# Minibinder variants against MraZ

The target was the transcriptional regulator MraZ from Mycoplasmatota.

Target sequence: MFIGEFHFNIDDKGRLFIPSDLRKDLGIEVVVARGIEACLYVYPLEAWKVIADKLSSLSFTKKNNREFSRLFLSGAYQKDIDTKGRINLDQLLIDYAHLHKECVIIGVGSRIEIWDKAEWQKYYLDRQSVIDTISEEIELDI

Starting binder sequence: GRKEQIKYTIDLILYNLDIIARHKAGRARVQARARRDGSTEYQEEEIKQYSIGIQNFIDQNKRLIKELKALL

This is the structural model for those sequences.
């Protein structure tokens, strides 16, 4: 279970520190994937295997299933978290998520997401202004 | 419009203050663990990253306050 919001800098070598609050459940081996939004998804390796199995069980005759699986799986990379708690993001991942120096790491339940700070602040404030409408459309008592 | 921009700027300033407070608390927890158990390279890096993040938001709010004054 990943929760929280953490604002750290990526360094000149593309390394981003993962906070200890998230690292406990993330482990050392992770998979970084391209998000549906302009962000990166990070999964524990074991959770990724479950996701990959589910994608493999989709009907291959449906074009949308093939296209999503192809793009999502081919853009995913296994990475290690180093002894200083950093993950090395390659330039293709950085470019995809439009990451600049200041990054945001968020926990969203089963995964972590990495966002550019400016993109995240815009998304957060735009969505926060309509959260009452969104919450009324959800059939969940909180 | 001008009123929407003022509201957006204020909301962002308040959001940033909340992040600063959360990061100061997170840094304090790591510092306390390091004092009790001895400092590790991971903990030292974590304290550094929290400190960098705190300063980034302080600097952003300085700029946003200037922007807000110009809008008022």
């Amino acid at each position: 279970m990943f929760i929280g919001e953490f604002h750290f800098n990526i360094d000149d070598k593309g390394r981003l520190f993962i906070p200890s609050d998230l690292r406990k459940d993330l482990g050392i081996e992770v998979v970084v994937a391209r998000g549906i939004e302009a962000c990166l998804y990070v999964y524990p390796l074991e959770a990724w295997k479950v996701i990959a199995d589910k994608l493999s069980s989709l009907s291959f005759t449906k074009k949308n299933n093939r296209e999503f699986s192809r793009l999502f799986l081919s853009g995913a990379y296994q990475k290690d978290i180093d002894t200083k708690g950093r993950i090395n993001l390659d330039q293709l991942l950085i470019d995809y998520a439009h990451l600049h120096k200041e990054c945001v790491i968020i926990g969203v339940g089963s995964r972590i997401e990495i966002w550019d700070k400016a993109e995240w602040q815009k998304y957060y404030l735009d969505r926060q202004s309509v959260i009452d409408t969104i919450s009324e459309e959800i059939e969940l008592d909180i | 419009g001008r009123k929407e921009q003022i509201k957006y700027t204020i909301d962002l300033i308040l959001y940033n203050l909340d992040i600063i407070a959360r990061h100061k608390a997170g840094r304090a927890r790591v510092q306390a663990r390091a004092r009790r158990d001895g400092s590790t390279e991971y903990q030292e890096e974590e304290i550094k990253q929290y400190s960098i993040g705190i300063q980034n938001f302080i600097d952003q709010n300085k700029r946003l306050i200037k922007e807000l004054k110009a809008l008022l």

All structures and effects on binding described here were computed, not measured in a laboratory.

## Step 1: E46R

Binder Glu46, on helix 2, lay against target Phe17 and Ser20 and hydrogen-bonded to the serine's backbone and side chain. E46R was predicted to strongly disfavor binding, so the starting design remained the best so far, the incumbent. The variant could not be placed reliably; arginine probably failed to replace a carboxylate that accepted hydrogen bonds.

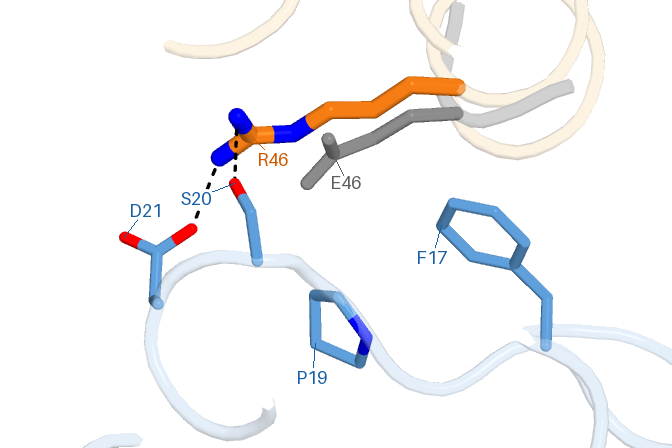
E46R, with the old side chain gray, the new one orange, and target Phe17, Pro19, Ser20 and Asp21 blue. Dashes in these pictures mark polar contacts in a single prediction; some don't hold up in repeat predictions, and the text doesn't count them.

## Step 2: L12I and E46L

Binder Leu12, on helix 1, touched target Gln121 and Leu125, while Glu46 held target Ser20. In summary, L12I with E46L was a large predicted setback. Ile12 retained only Leu125, Leu46 met target Phe8 instead, and binder Arg33 also released Ser20. The lost hydrogen bonds were a likely cause, although the mutations were not separated.

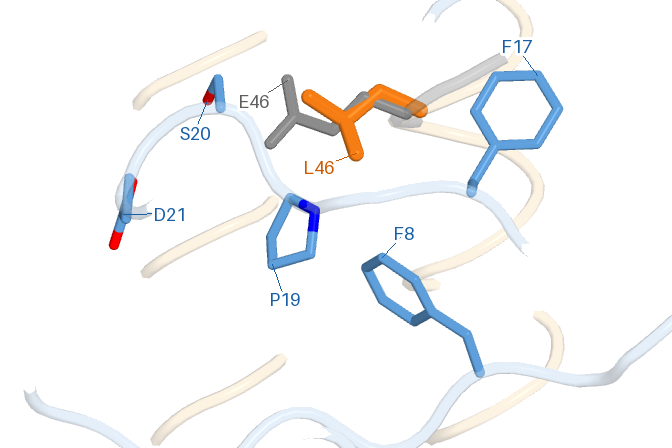
E46L near target Phe8, Phe17 and Ser20.

## Step 3: L12K and I52V

Binder Leu12 rested on target Gln121 and Leu125, and binder Ile52, on helix 2, on target Asn9. Following L12K and I52V, the modelled complex was about equally stable, and the incumbent stayed. Lys12 only grazed Gln121, Val52 had no lasting contact, and neighboring hydrogen bonds to Gln121 and Asn9 disappeared. New packing elsewhere, against target His7 and Lys84, may have compensated.

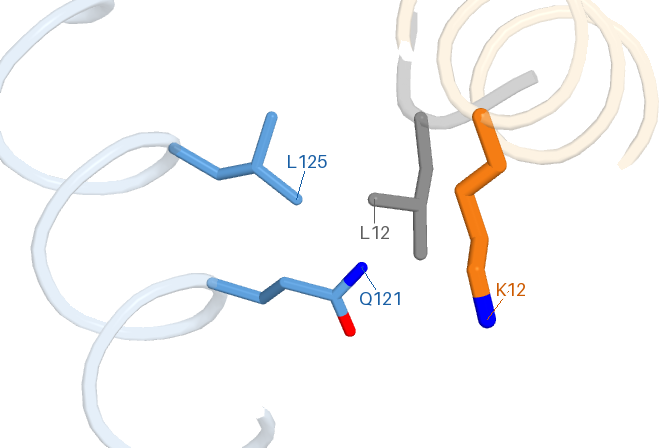
L12K beside target Gln121 and Leu125.

## Step 4: D11I and Q49N

Binder Asp11, on helix 1, scarcely reached target Leu125. Binder Gln49, on helix 2, contacted target Phe8 and Phe17 and hydrogen-bonded to the Asn9 backbone. D11I with Q49N was predicted to favor binding, and this variant became the incumbent. Ile11 packed against Leu125, while Asn49 kept the aromatic contacts without the backbone bond. A nonpolar partner plausibly suited Leu125 better than a carboxylate, although binder Leu12 lost its own contact there and neither mutation was tried alone.

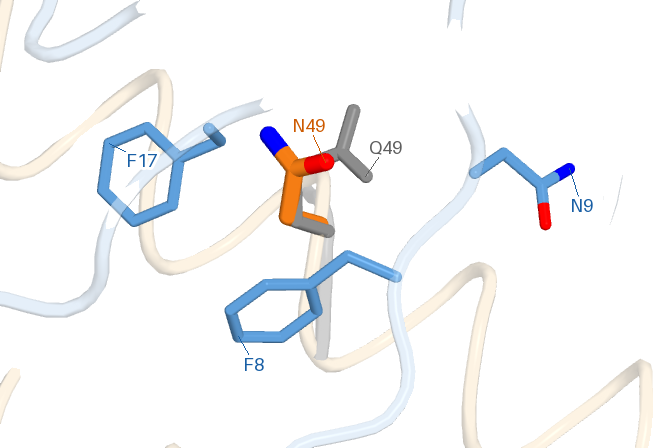
Q49N with target Phe8, Asn9 and Phe17.

## Step 5: N16H and E45W

Binder Asn16, on helix 1, hydrogen-bonded to target Gln121, and binder Glu45, on helix 2, leaned on target Phe17. N16H with E45W amounted to a large computed setback. His16 hardly reached Gln121, binder Gln60 lost its bond to that residue, and Trp45 still touched Phe17. Weaker polar contacts or tryptophan's bulk could have been responsible.

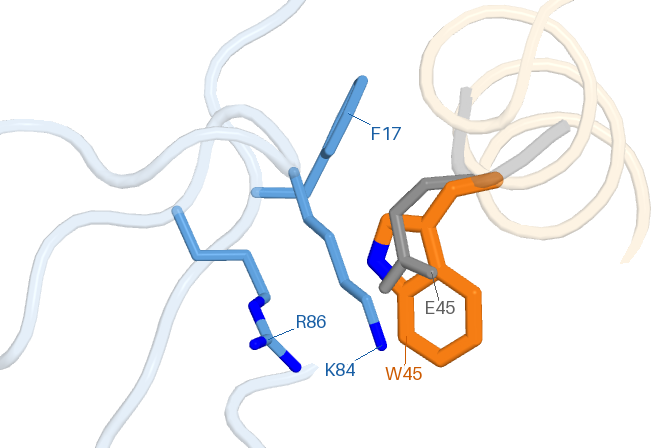
E45W among target Phe17, Lys84 and Arg86.

## Step 6: E46D

This mutation shortened binder Glu46, the partner of target Phe17 and Ser20, while preserving its charge. Following E46D, the complex was predicted to be much less stable. Asp46 kept the hydrogen bonds to Ser20, but binder Tyr42 exchanged target Phe17, Ser20 and the Ile18 backbone for Thr83. Glutamate's extra methylene apparently let it reach Ser20 without displacing the neighboring tyrosine.

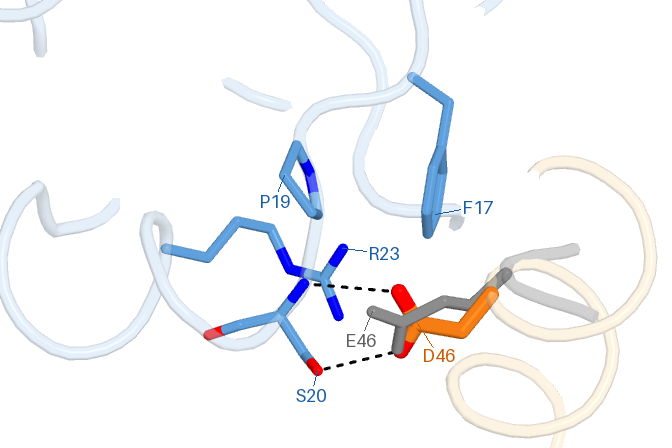
E46D with target Phe17, Pro19, Ser20 and Arg23.

## Step 7: Y8R and F57Y

Binder Tyr8, on helix 1, touched target Leu125, and binder Phe57, on helix 2, touched target His7 and Lys117. Y8R with F57Y favored predicted binding, and both entered the incumbent. The old packing persisted, while Arg8 added a salt bridge to target Asp126 and Tyr57 a hydrogen bond to His7. Either polar addition could have explained the gain.

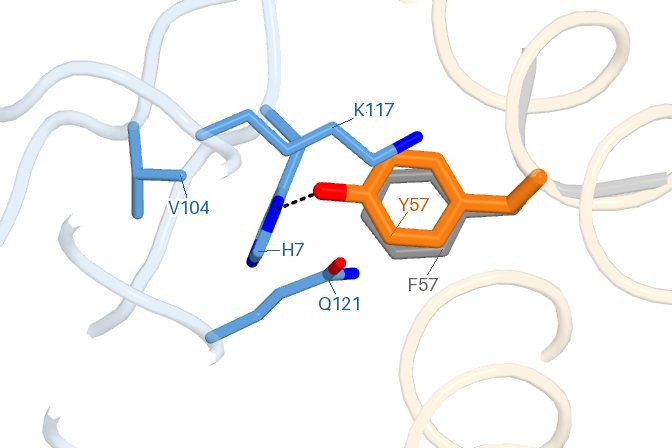
F57Y near target His7 and Lys117.

## Step 8: E46L and Q60Y

On helix 2, binder Glu46 hydrogen-bonded to target Ser20, and binder Gln60 to target Lys117 and Gln121. The predicted result of E46L with Q60Y was a setback. Leu46 nestled against target Phe8, Phe17 and Pro19, and Tyr60 kept the Gln121 bond but only packed against Lys117. Binder Arg29 lost its salt bridge to target Asp21, and binder Arg63 approached the similarly charged Lys117. The added packing seemingly could not offset these polar costs.

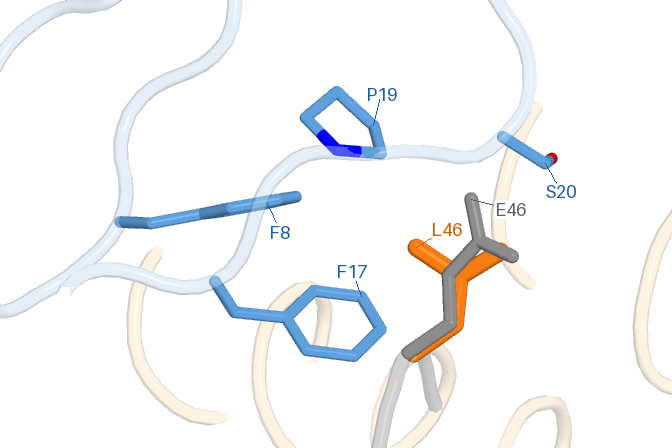
E46L among target Phe8, Phe17, Pro19 and Ser20.

## Step 9: E45M

Binder Glu45 lay against target Phe17 and Lys84. Following E45M, the modelled complex was about as stable as the incumbent, which was retained. Methionine made the same contacts, suggesting that a flexible side chain sufficed here without a negative charge.

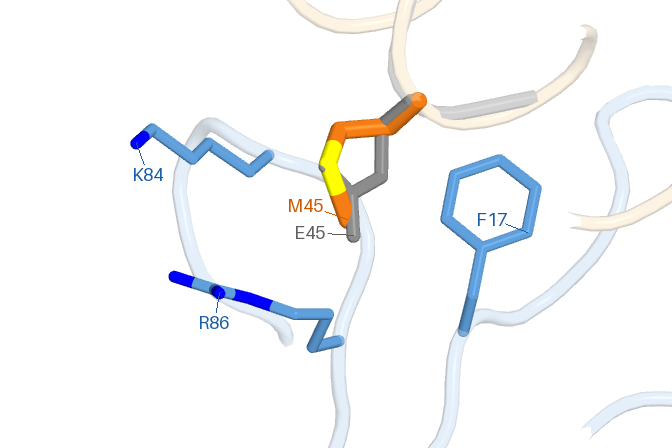
E45M beside target Phe17, Lys84 and Arg86.

## Step 10: R22A

Binder Arg22, on helix 1, only brushed target Glu5. R22A had a neutral influence on predicted binding and was not kept. Alanine made no steady contact, and binder Asn16 lost its bond to target Gln121. Neither interaction appeared to contribute much.

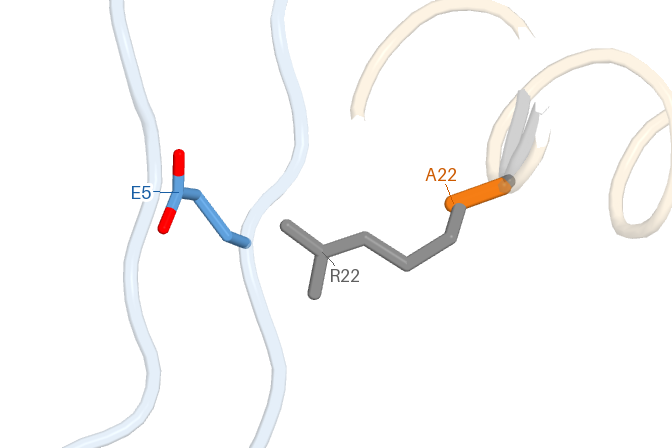
R22A near target Glu5.

## Step 11: Y57L

Binder Tyr57 hydrogen-bonded to target His7 and rested against His7 and Lys117. Y57L was a computed improvement and joined the incumbent. Leu57 touched only His7, and binder Ile19 regained target Glu5, while other packing at target His7 and Asn9 was lost. The contacts did not readily explain the gain, but they suggested that the ring and hydroxyl were dispensable.

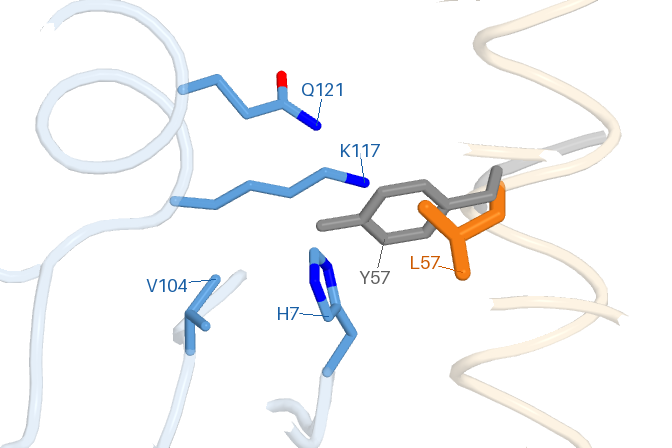
Y57L with target His7, Val104 and Lys117.

## Step 12: L12H

Binder Leu12 sat against Gln121 and Leu125 on a target helix. After L12H, the predicted stability of the complex was essentially unchanged, and leucine stayed. His12 preserved the packing and added a hydrogen bond to Gln121, whose benefit may have been cancelled by the cost of removing water from the polar ring.

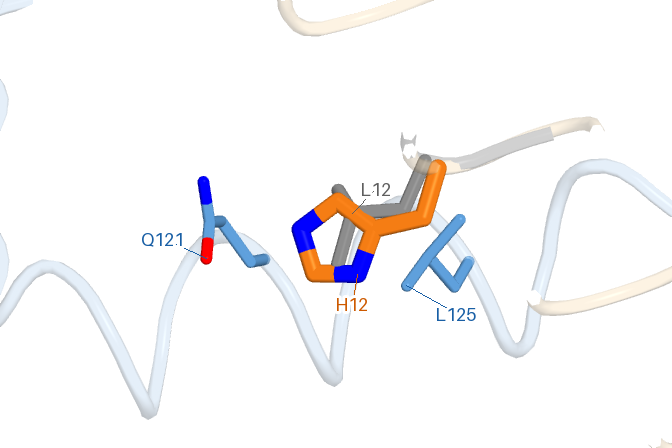
L12H beside target Gln121 and Leu125.

## Step 13: Y15E

Binder Tyr15, on helix 1, hydrogen-bonded to target Glu5 and Trp120 and contacted Tyr124. Y15E had little influence on modelled binding, so the incumbent stood. Glu15 touched and hydrogen-bonded to Tyr124 but sat near the negative charge of Glu5. The new bond perhaps compensated, though the contacts did not fully explain this tolerance.

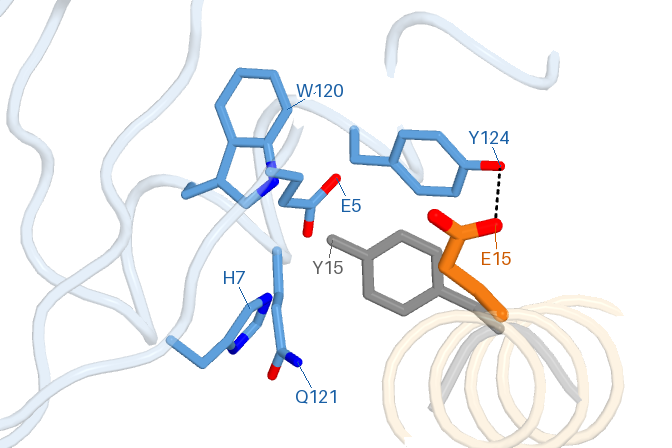
Y15E among target Glu5, Trp120 and Tyr124.

## Step 14: R8N and Q60S

Binder Arg8 touched target Leu125 and paired with Asp126, while binder Gln60 bonded to target Lys117 and Gln121. R8N with Q60S was a neutral change in the prediction and was not adopted. Asn8 kept only Leu125, and Ser60 barely reached Gln121. These polar links seemed expendable, though renewed packing of binder Tyr15 against target His7 may have helped.

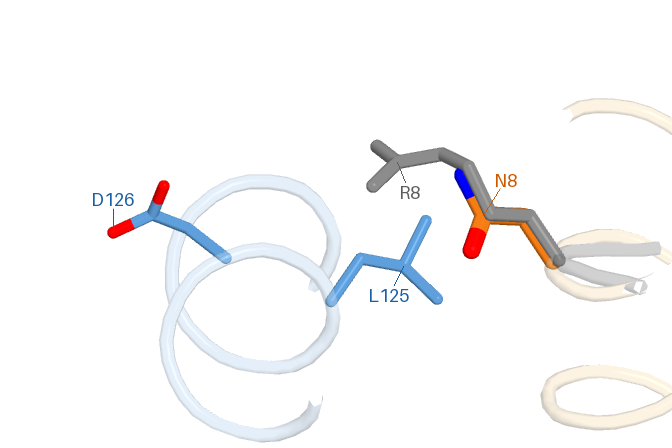
R8N beside target Leu125 and Asp126.

## Step 15: Y42Q and E46I

Binder Tyr42, on helix 2, lay among target Phe17, Ser20, Arg23, Lys84 and Gly85 and bonded to the Ile18 backbone. Binder Glu46 contacted target Phe17, Pro19 and Ser20. Following Y42Q and E46I, the computed complex was far less stable. Gln42 only bonded to the target Thr83 backbone, Ile46 only touched Phe17, and binder Arg33 released Ser20. The combined loss of aromatic packing and hydrogen bonds probably undermined this patch.

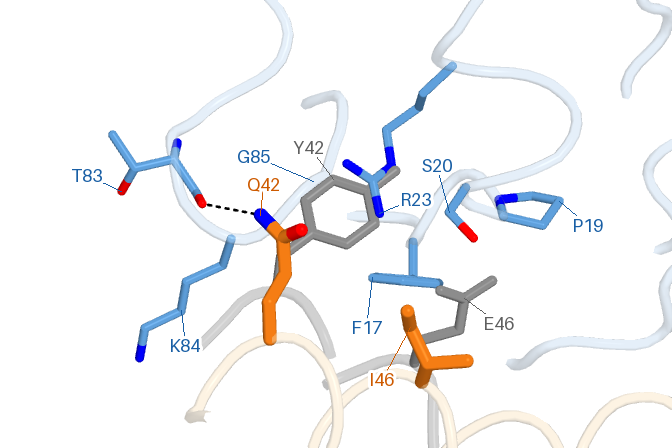
Y42Q and E46I with target Phe17, Ser20, Arg23 and Thr83.

## Step 16: N49K and Y50M

On helix 2, binder Asn49 touched target Phe8 and Phe17, and binder Tyr50 touched target Phe6 and Phe8. N49K with Y50M was predicted to disfavor binding severely. No dependable binding arrangement emerged, so the new contacts were unknown. A charge beside the phenylalanines, the loss of an aromatic partner, or both might have been responsible.

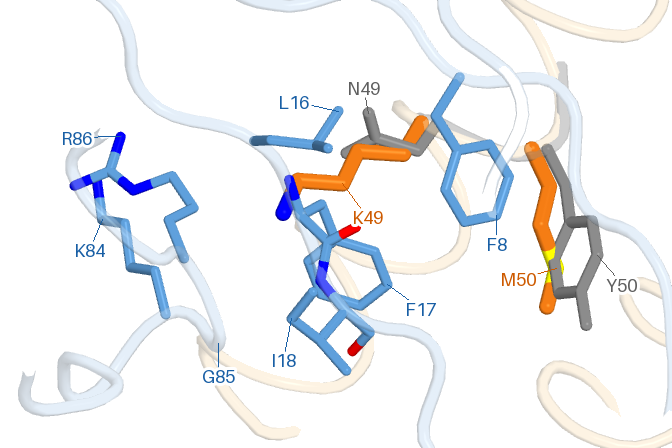
N49K and Y50M laid onto the earlier design's pose, near target Phe8, Phe17 and Arg86.

## Step 17: R33L

Binder Arg33, on helix 1, hydrogen-bonded to target Ser20. R33L came out as a neutral predicted change, and arginine was retained. Leu33 had no persistent target contact, suggesting that this bond to Ser20 was secondary.

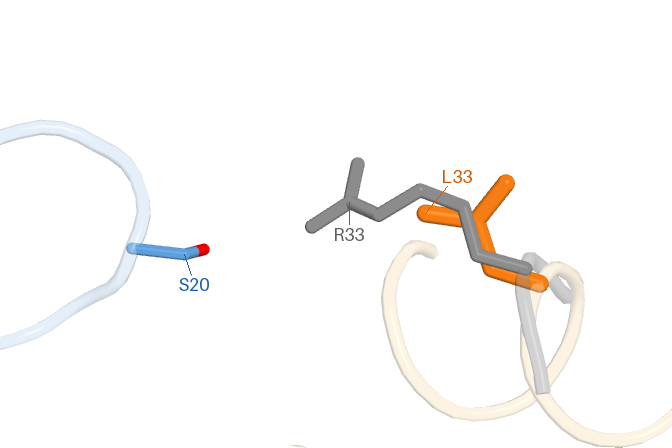
R33L near target Ser20.

## Step 18: H23Q

Binder His23, on helix 1, touched target Phe6 and hydrogen-bonded to the His7 backbone. Following H23Q, the complex was expected to be about equally stable, and the incumbent remained. Gln23 packed against His7 instead of Phe6 and preserved the backbone bond, which likely made it an adequate substitute.

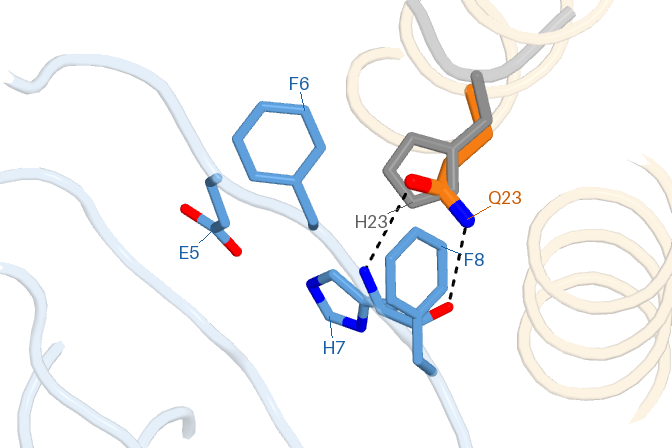
H23Q alongside target Phe6, His7 and Phe8.

## The best design and what MraZ favored

The best design carried Y8R, D11I, Q49N and F57L, accumulated in steps 4, 7 and 11. Its predicted binding was far better than that of the start, and its interface was modelled with confidence.

Final binder sequence: GRKEQIKRTIILILYNLDIIARHKAGRARVQARARRDGSTEYQEEEIKNYSIGIQNLIDQNKRLIKELKALL

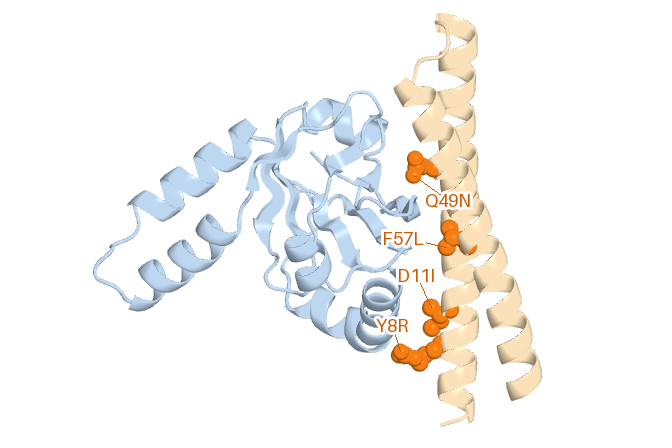
The final complex, with the target pale blue, the binder pale orange and side chains that differ from the start as orange spheres.

The predictions favored an interface anchored by binder helix 2. The clearest preference was glutamate at position 46, apparently for both its reach and its hydrogen bonds to target Ser20. Around it, the aromatic Tyr42 and Tyr50 and the uncharged Asn49 of the binder covered target Phe6, Phe8 and Phe17, although these positions were changed only in pairs. Leucine was preferred to tyrosine at binder position 57, against target His7, and nonpolar Ile11 facing target Leu125 belonged to a favorable pair.

Binder positions 12, 15, 22, 23 and 33 tolerated individual replacements, as did 8 and 60 together, and position 45 accepted methionine. The predictions argued against shortening Glu46, reversing its charge or making it hydrophobic, and against the pairs N49K with Y50M and N16H with E45W.